Interviewer: The target is the ribonuclease P protein component from an unclassified Parcubacteria group bacterium: MLPKPHRLNRSKDISHVFQKGRSFFTKILGFKVVKNHLGVSRFGIITSIKVEKRATKRNKIKRRIREIIRLKLPDIKEGYDFLIIALPPIVDKNYQEISETIHQILQKLKLLNK

The starting antibody Fv, numbered sequentially along each chain, is: VH: QVQLQESGPGLVKPSETLSLTCTVSGGSISSENVMWGWIRQPPGKGLEWIGSIFSLERITYNPSLKSRVTISVDTSKNQFSLKMNSMTAADTAVYYCARWEQIEDEDTGYYNPFGIDYWGQGTLVTVSS VL: QSALTQPPSVSGAPGQRVAISCTGSSANRGYYDSVHWYQQLPRTAPKLLIYGNDTRASGVPDRFSGSQSGTSASLVITGLQPEDEADYFCQSFYFLDFVQVFGTGTKVTVL

Structure prediction before any mutation:
Amino acid sequence: MLPKPHRLNRSKDISHVFQKGRSFFTKILGFKVVKNHLGVSRFGIITSIKVEKRATKRNKIKRRIREIIRLKLPDIKEGYDFLIIALPPIVDKNYQEISETIHQILQKLKLLNK
Amino acid sequence: QVQLQESGPGLVKPSETLSLTCTVSGGSISSENVMWGWIRQPPGKGLEWIGSIFSLERITYNPSLKSRVTISVDTSKNQFSLKMNSMTAADTAVYYCARWEQIEDEDTGYYNPFGIDYWGQGTLVTVSS
Amino acid sequence: QSALTQPPSVSGAPGQRVAISCTGSSANRGYYDSVHWYQQLPRTAPKLLIYGNDTRASGVPDRFSGSQSGTSASLVITGLQPEDEADYFCQSFYFLDFVQVFGTGTKVTVL
Repeated sequence: MLPKPHRLNRSKDISHVFQKGRSFFTKILGFKVVKNHLGVSRFGIITSIKVEKRATKRNKIKRRIREIIRLKLPDIKEGYDFLIIALPPIVDKNYQEISETIHQILQKLKLLNK
Repeated sequence: QVQLQESGPGLVKPSETLSLTCTVSGGSISSENVMWGWIRQPPGKGLEWIGSIFSLERITYNPSLKSRVTISVDTSKNQFSLKMNSMTAADTAVYYCARWEQIEDEDTGYYNPFGIDYWGQGTLVTVSS
Repeated sequence: QSALTQPPSVSGAPGQRVAISCTGSSANRGYYDSVHWYQQLPRTAPKLLIYGNDTRASGVPDRFSGSQSGTSASLVITGLQPEDEADYFCQSFYFLDFVQVFGTGTKVTVL
């Protein structure tokens, strides 16, 4: 579970990232990202019924993504609001495949502290 | 530089199937995280998205056309194709193949998804007896 | 149902400002989309002008700008020039299902 300061959960904030965020999409998931004014990065995860109709499986996808982000948190640049958007092919991917994809997107967007 | 070229018949009879091919040069159709697809424009009218394929796997069609449209890919020829069944006079249009790219912003290093950065020249398809 | 609403035409004298609206329903213009703009000169394929609501494509002059507010997007041309006479189309790309919708198109006439 993400620490409370890193959670993006208010509808107004989520709408802002969708409308103003810069984006990169792969086969299994995409990111939308916008700079914030908070000094910390916050993360929201979108899994819709179009990805998976069963709520228990959607929640499993969300838990995997949250855990991956939690473990990468020290390496991620602060001061950004992120939306992580699951796409339908993610249902067939294991934890490692999702983790590698997230890492590659963060690298591509230059959002890692290296 | 990527170039797209449509090929196929300019005249189709009512009720027959349109078949168009787009040949890609100067780049690979197999490029990751790129979208290829088809757009049409009736003479003197607006643009209509027909359908597209993302990363050679995820095909999405315009819901109003979905029942009669098929998009396919031939990676060995670096081509993608459109089939549209049951053509009528209302389907008379210029047909464009296109590439959607996730455009990199040079200043910020961010990608913005899915602008159409390359269009074919367009091919007029007339549906007439 | 499948088109975003644009005015059919706008006109202005050289040097003037024109604005083109692009409007969908709340569901079509909510937070699940991105808006792009295209310029189409006579008898040519369209060309990308603005992407991601507000960012100019490479080589596009500063007099072109895009914005989004509420359920509407806008393309503004300031300092209107004769070469700006063209058709302009908006496009929404919906991130959750990859569905795309073009606007009805606007003819810009330079007087």

Designer: All structures and effects here come from prediction, and no binding has been measured.

Interviewer: What does light Y32E/F95T/D97E do?

Designer: It is predicted to bind more weakly, so the starting design remains the template. Light F95 in CDR-L3 lies against target F25 and K32, whereas threonine reaches only F25. Light E97 keeps the salt bridge to target K50, and light 32 only grazes the target either way. Losing the ring may matter, but the replacements are not separated.

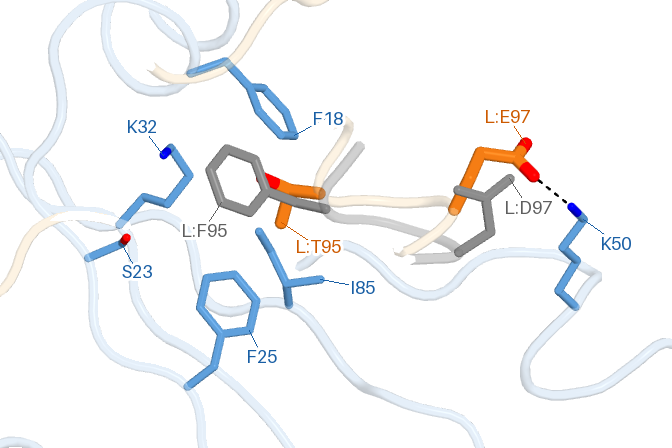
Light F95T/D97E near target F18, F25, K32 and K50, with old side chains gray, new ones orange and target residues blue. These views use one predicted model apiece and draw its polar contacts as dashes; only those that persist from model to model count as bonds in the text.

Interviewer: And heavy N33Y/R58Y?

Designer: This pair is expected to enhance affinity and becomes the template. In CDR-H1, heavy Y33 keeps the asparagine's contacts with target F24 and T26. In CDR-H2, heavy R58 meets only target P88, while tyrosine spans L87, P88 and P89, and heavy F54 now reaches target K27. A ring plausibly suits that nonpolar patch better than a charge, though either replacement could be responsible.

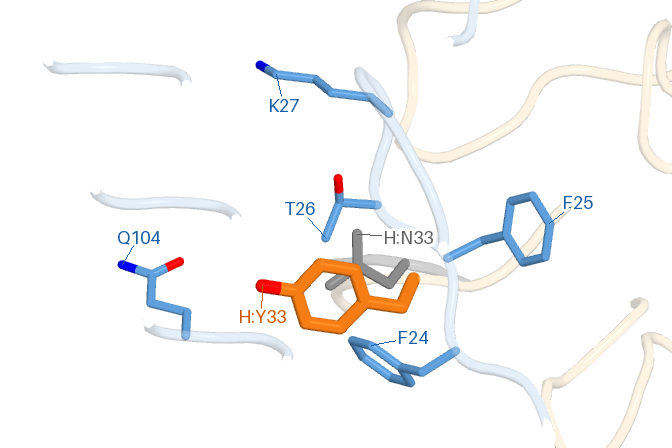
Heavy N33Y beside target F24, T26 and Q104.

Interviewer: What about light G30W, in CDR-L1?

Designer: Predicted affinity is about the same, and the glycine stays. It skims target S15, F18 and Q19, while tryptophan finds no lasting contact, so its bulk apparently goes unused. A salt bridge appears between heavy E57 and target K93 without changing the outcome.

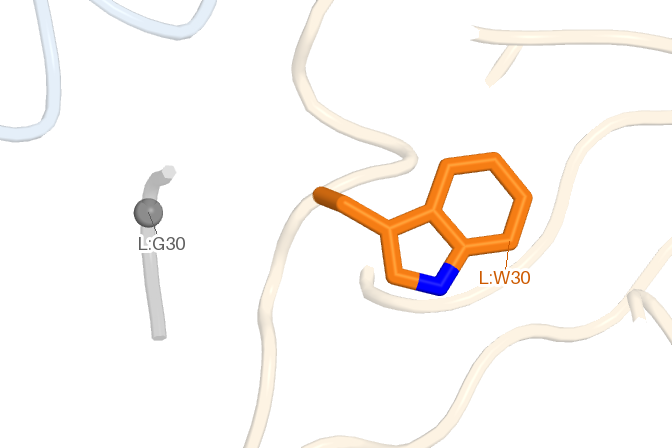
Light G30W, with the old binder laid onto the new pose and no target residue near enough to draw.

Interviewer: How does heavy Y58G with light F95I/D97E fare?

Designer: Weaker binding is predicted, so none is kept. Glycine at heavy 58 gives up the whole target patch from L87 to P89. Light I95 holds target F25 but trades K32 for F18, light E97 touches target K50 without a salt bridge, and light F98 leaves target F25. Any of these losses could contribute.

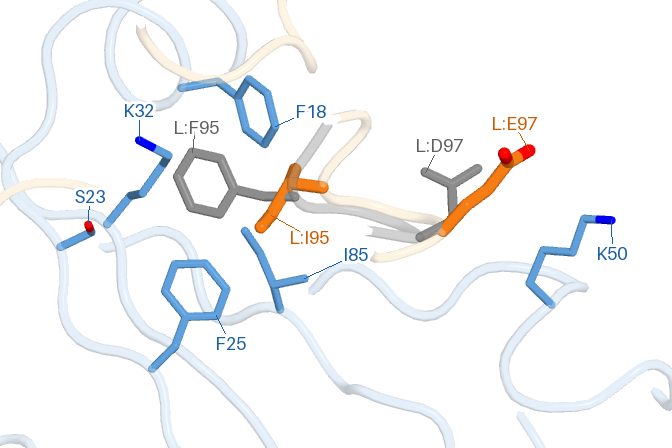
Light F95I/D97E near target F18, F25, K32 and K50.

Interviewer: What happens with heavy G109R, in CDR-H3?

Designer: Expected affinity hardly moves, and the template stands. Glycine brushes target K108, and arginine only brushes R22 and K110, both positive like itself. Heavy P113 gains target S23 and light Y31 gains S15, to no evident benefit.

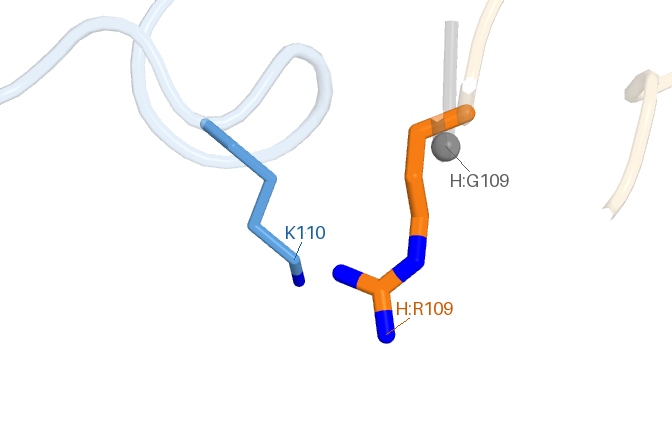
Heavy G109R near target K110.

Interviewer: And heavy Y33W?

Designer: It is predicted to bind about as tightly, so tyrosine stays. Tryptophan keeps target F24 and T26 and extends to Q104 and K108. The site seems to accept either ring without rewarding the extra surface.

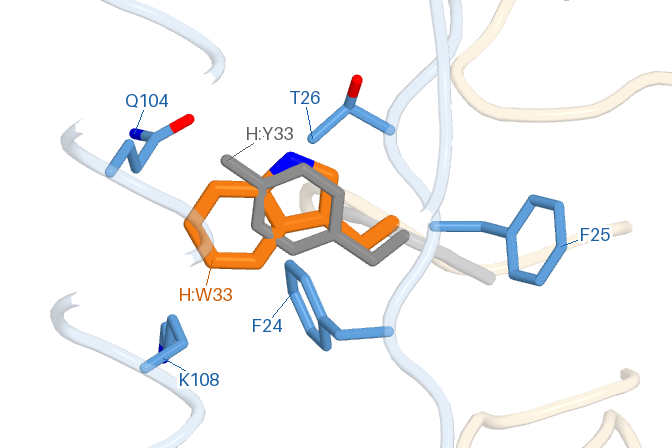
Heavy Y33W among target F24, T26, Q104 and K108.

Interviewer: What does heavy Y110R do?

Designer: Tighter binding is predicted, making this the template. The CDR-H3 tyrosine rests against target R22 and L109, whereas arginine only grazes R22, so the local contacts do not explain the gain. Elsewhere, light Y31 gains target S15 and light Y32 gains F18, which could mean that the Fv settles differently.

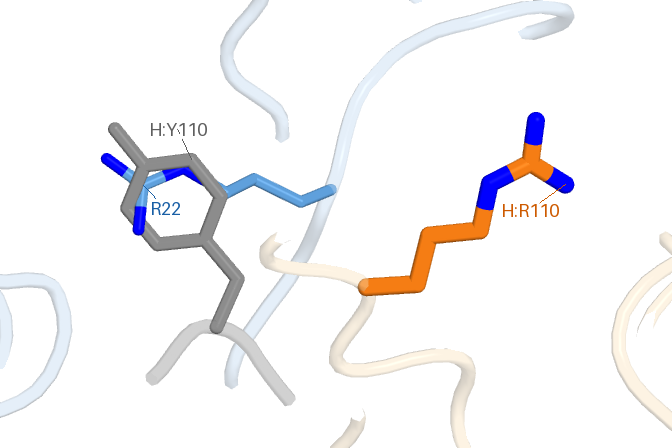
Heavy Y110R near target R22, with the old binder laid onto the new pose.

Interviewer: How about heavy Y33N with light Y32R/D97R?

Designer: The combination is expected to reduce affinity and is set aside. In this template heavy Y33 hydrogen-bonds to target Q104; asparagine loses that bond while keeping F24 and T26. Light R32 has little of the tyrosine's contact with target F18, and light R97 brings a positive charge close to target K50, where repulsion is likely. New contacts from light D33 to target K32 and light F95 to I85 apparently do not compensate.

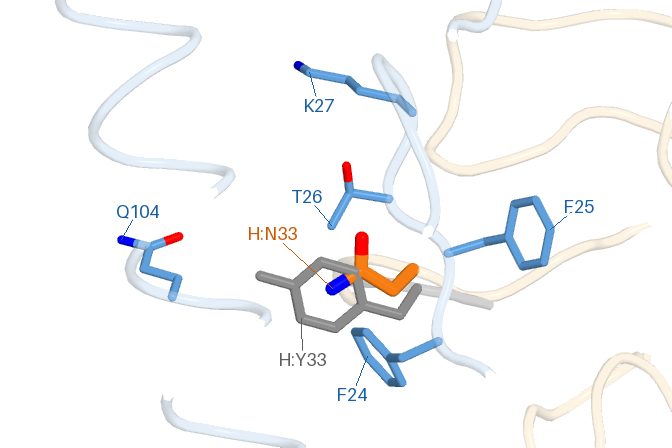
Heavy Y33N beside target F24, T26 and Q104.

Interviewer: And heavy E57R/F114V with light D97E?

Designer: This design is predicted to bind far more weakly and is dropped. It cannot be placed reliably on the target, so only the old contacts offer clues. Heavy E57 forms a salt bridge with target K27, heavy F114 lies against target F25, and light D97 just reaches target K50. Reversing a charge beside a lysine and removing a ring are both plausible causes.

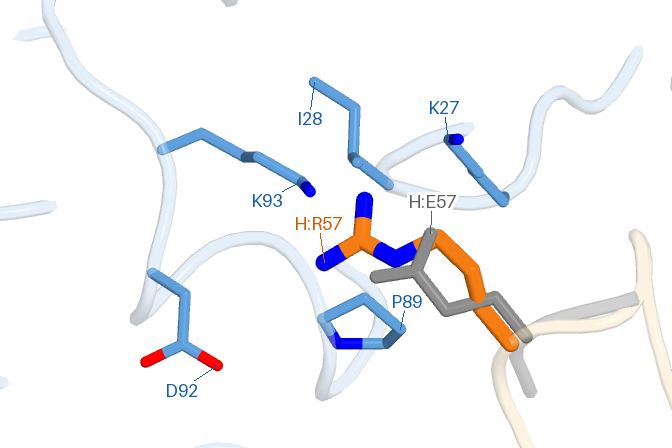
Heavy E57R near target K27 and K93, with the variant laid onto the earlier design's pose.

Interviewer: What comes of heavy Y33K/Y58V?

Designer: A large drop in affinity is expected, so both tyrosines stay. Heavy K33 keeps target F24, loses T26 and the bond to Q104, and sits near the like charge of K108. Heavy V58 reaches only P89 of its target patch. Heavy F54 and E57 also lose packing against target K27, and light Y32 leaves F18. Some polar contacts form elsewhere, but they seem to be poor substitutes.

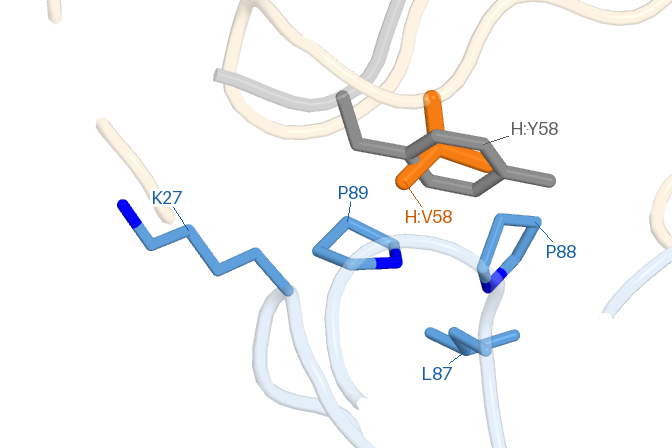
Heavy Y58V near target L87, P88 and P89.

Interviewer: What about light G30E/Y31F/D33E?

Designer: These CDR-L1 replacements are predicted to bind more tightly together, and all enter the template. Light G30 and D33 have no persistent contacts beforehand. Now light E30 hydrogen-bonds to target S15 and lies along F18 and Q19, while light E33 hydrogen-bonds to target S23 and pairs with K32. Light F31 keeps target F18 but gives up I14 and S15, and light Y32 leaves F18. The glutamates' reach may explain the gain, though neither is tested alone.

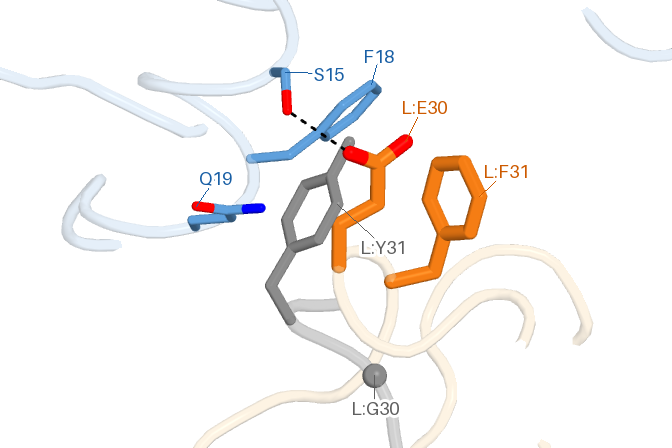
Light G30E/Y31F beside target S15, F18 and Q19, with the old binder laid onto the new pose.

Interviewer: And light F31L/D97A?

Designer: Much weaker binding is predicted, leaving the template unchanged. Light L31 loses the ring's contact with target F18, and light F95 comes away from F18 too. Light D97 forms a salt bridge with target K50 in this template, which alanine cannot do. An aromatic contact and a charge pair vanish together, so their shares are unknown.

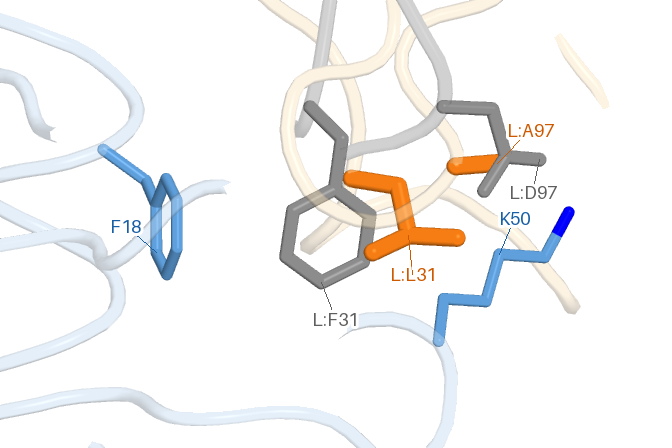
Light F31L/D97A with target F18 and K50.

Interviewer: How does light E30V/F31L/F95Y fare?

Designer: It is expected to reduce affinity and is not carried forward. Light V30 loses the glutamate's hold on target S15, F18 and Q19, and light L31 only skims S15 and F18. Light Y95 keeps target F18 and F25 but loses K32 and I85, perhaps because its hydroxyl fits poorly. Hydrogen bonds from heavy Y33 and light E33 also disappear, although light Y32 and L96 gain target I46.

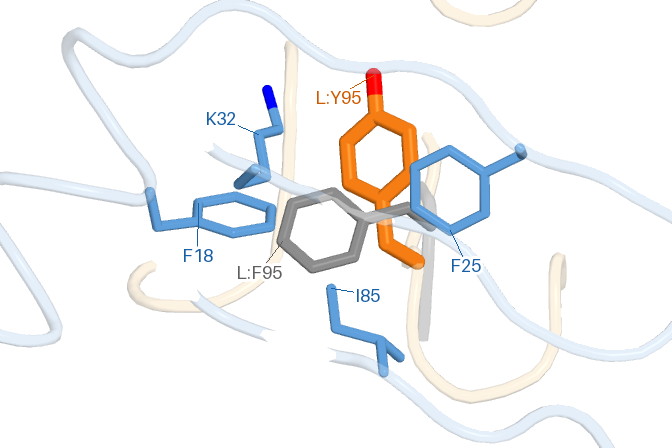
Light F95Y among target F18, F25, K32 and I85.

Interviewer: What does heavy E57Y do?

Designer: This single replacement is predicted to bind far more weakly, so glutamate stays. Heavy E57 forms salt bridges with target K27 and K93; tyrosine still touches K27 but makes neither bridge. The Fv shifts, with heavy F54 leaving target K27 and heavy Y58 leaving L87 and P89. The negative charge probably anchors CDR-H2, which also fits the design containing heavy E57R.

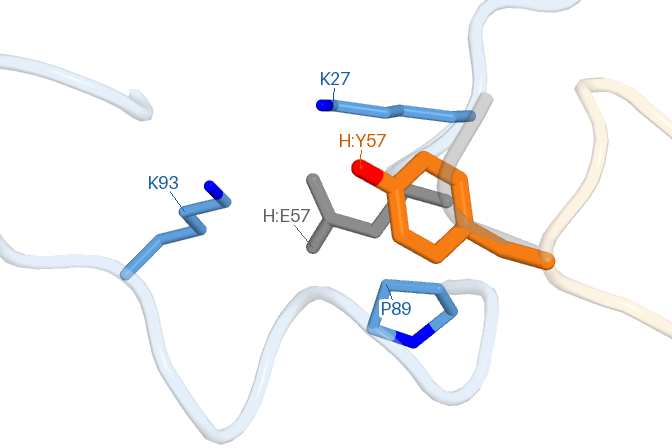
Heavy E57Y near target K27, P89 and K93.

Interviewer: And heavy R110S with light F31W?

Designer: The prediction is weaker binding, and neither is kept. Heavy R110 rests against target R22 in this template, while serine scarcely reaches it. Light W31 loses target F18, so a larger ring does not necessarily replace phenylalanine here. Either loss may be responsible.

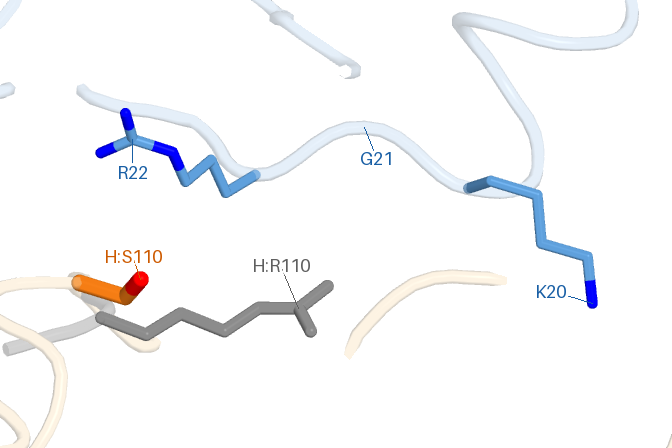
Heavy R110S near target K20, G21 and R22.

Interviewer: Which design is best overall?

Designer: The one with heavy N33Y/R58Y/Y110R and light G30E/Y31F/D33E. It has a confidently modelled interface and is predicted to bind far more tightly than the start: VH: QVQLQESGPGLVKPSETLSLTCTVSGGSISSEYVMWGWIRQPPGKGLEWIGSIFSLEYITYNPSLKSRVTISVDTSKNQFSLKMNSMTAADTAVYYCARWEQIEDEDTGRYNPFGIDYWGQGTLVTVSS VL: QSALTQPPSVSGAPGQRVAISCTGSSANREFYESVHWYQQLPRTAPKLLIYGNDTRASGVPDRFSGSQSGTSASLVITGLQPEDEADYFCQSFYFLDFVQVFGTGTKVTVL

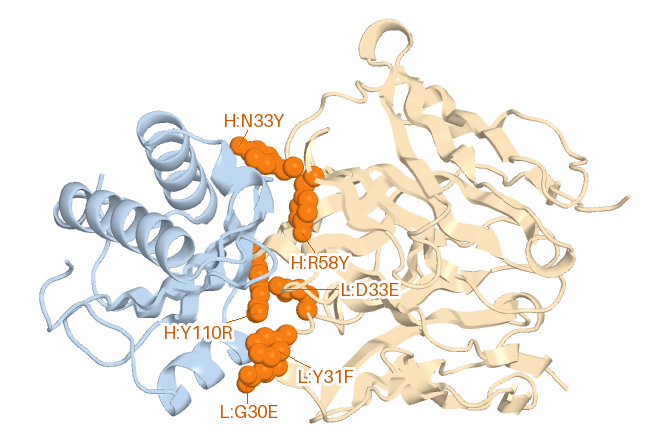
The final complex, with the target pale blue, the binder pale orange and side chains that differ from the start as orange spheres.

Interviewer: What does this target want from a binder?

Designer: The predictions favor aromatic rings over its nonpolar surface and acidic side chains facing its lysines. The strand around target F24 and F25 is central, met by heavy F54, Q102, Y111, P113 and F114 and light F95 and F98, though most of these are never varied. Heavy 33 takes tyrosine or tryptophan, and heavy Y58 covers target L87 to P89. Phenylalanine at light 31 and 95 meets target F18.

Among the charges, heavy E57, between target K27 and K93, has the clearest support. Light E33 at target K32, D97 at K50 and E30 at S15 are favored only on evidence from combined replacements. Heavy 110 prefers arginine to tyrosine for reasons that remain unclear.

The predictions argue against removing the charge at heavy 57 and, less directly, against shrinking the contacting rings or putting positive charges at heavy 33, heavy 57 or light 97. Extra bulk alone, such as tryptophan at light 30 or arginine at heavy 109, brings no expected gain.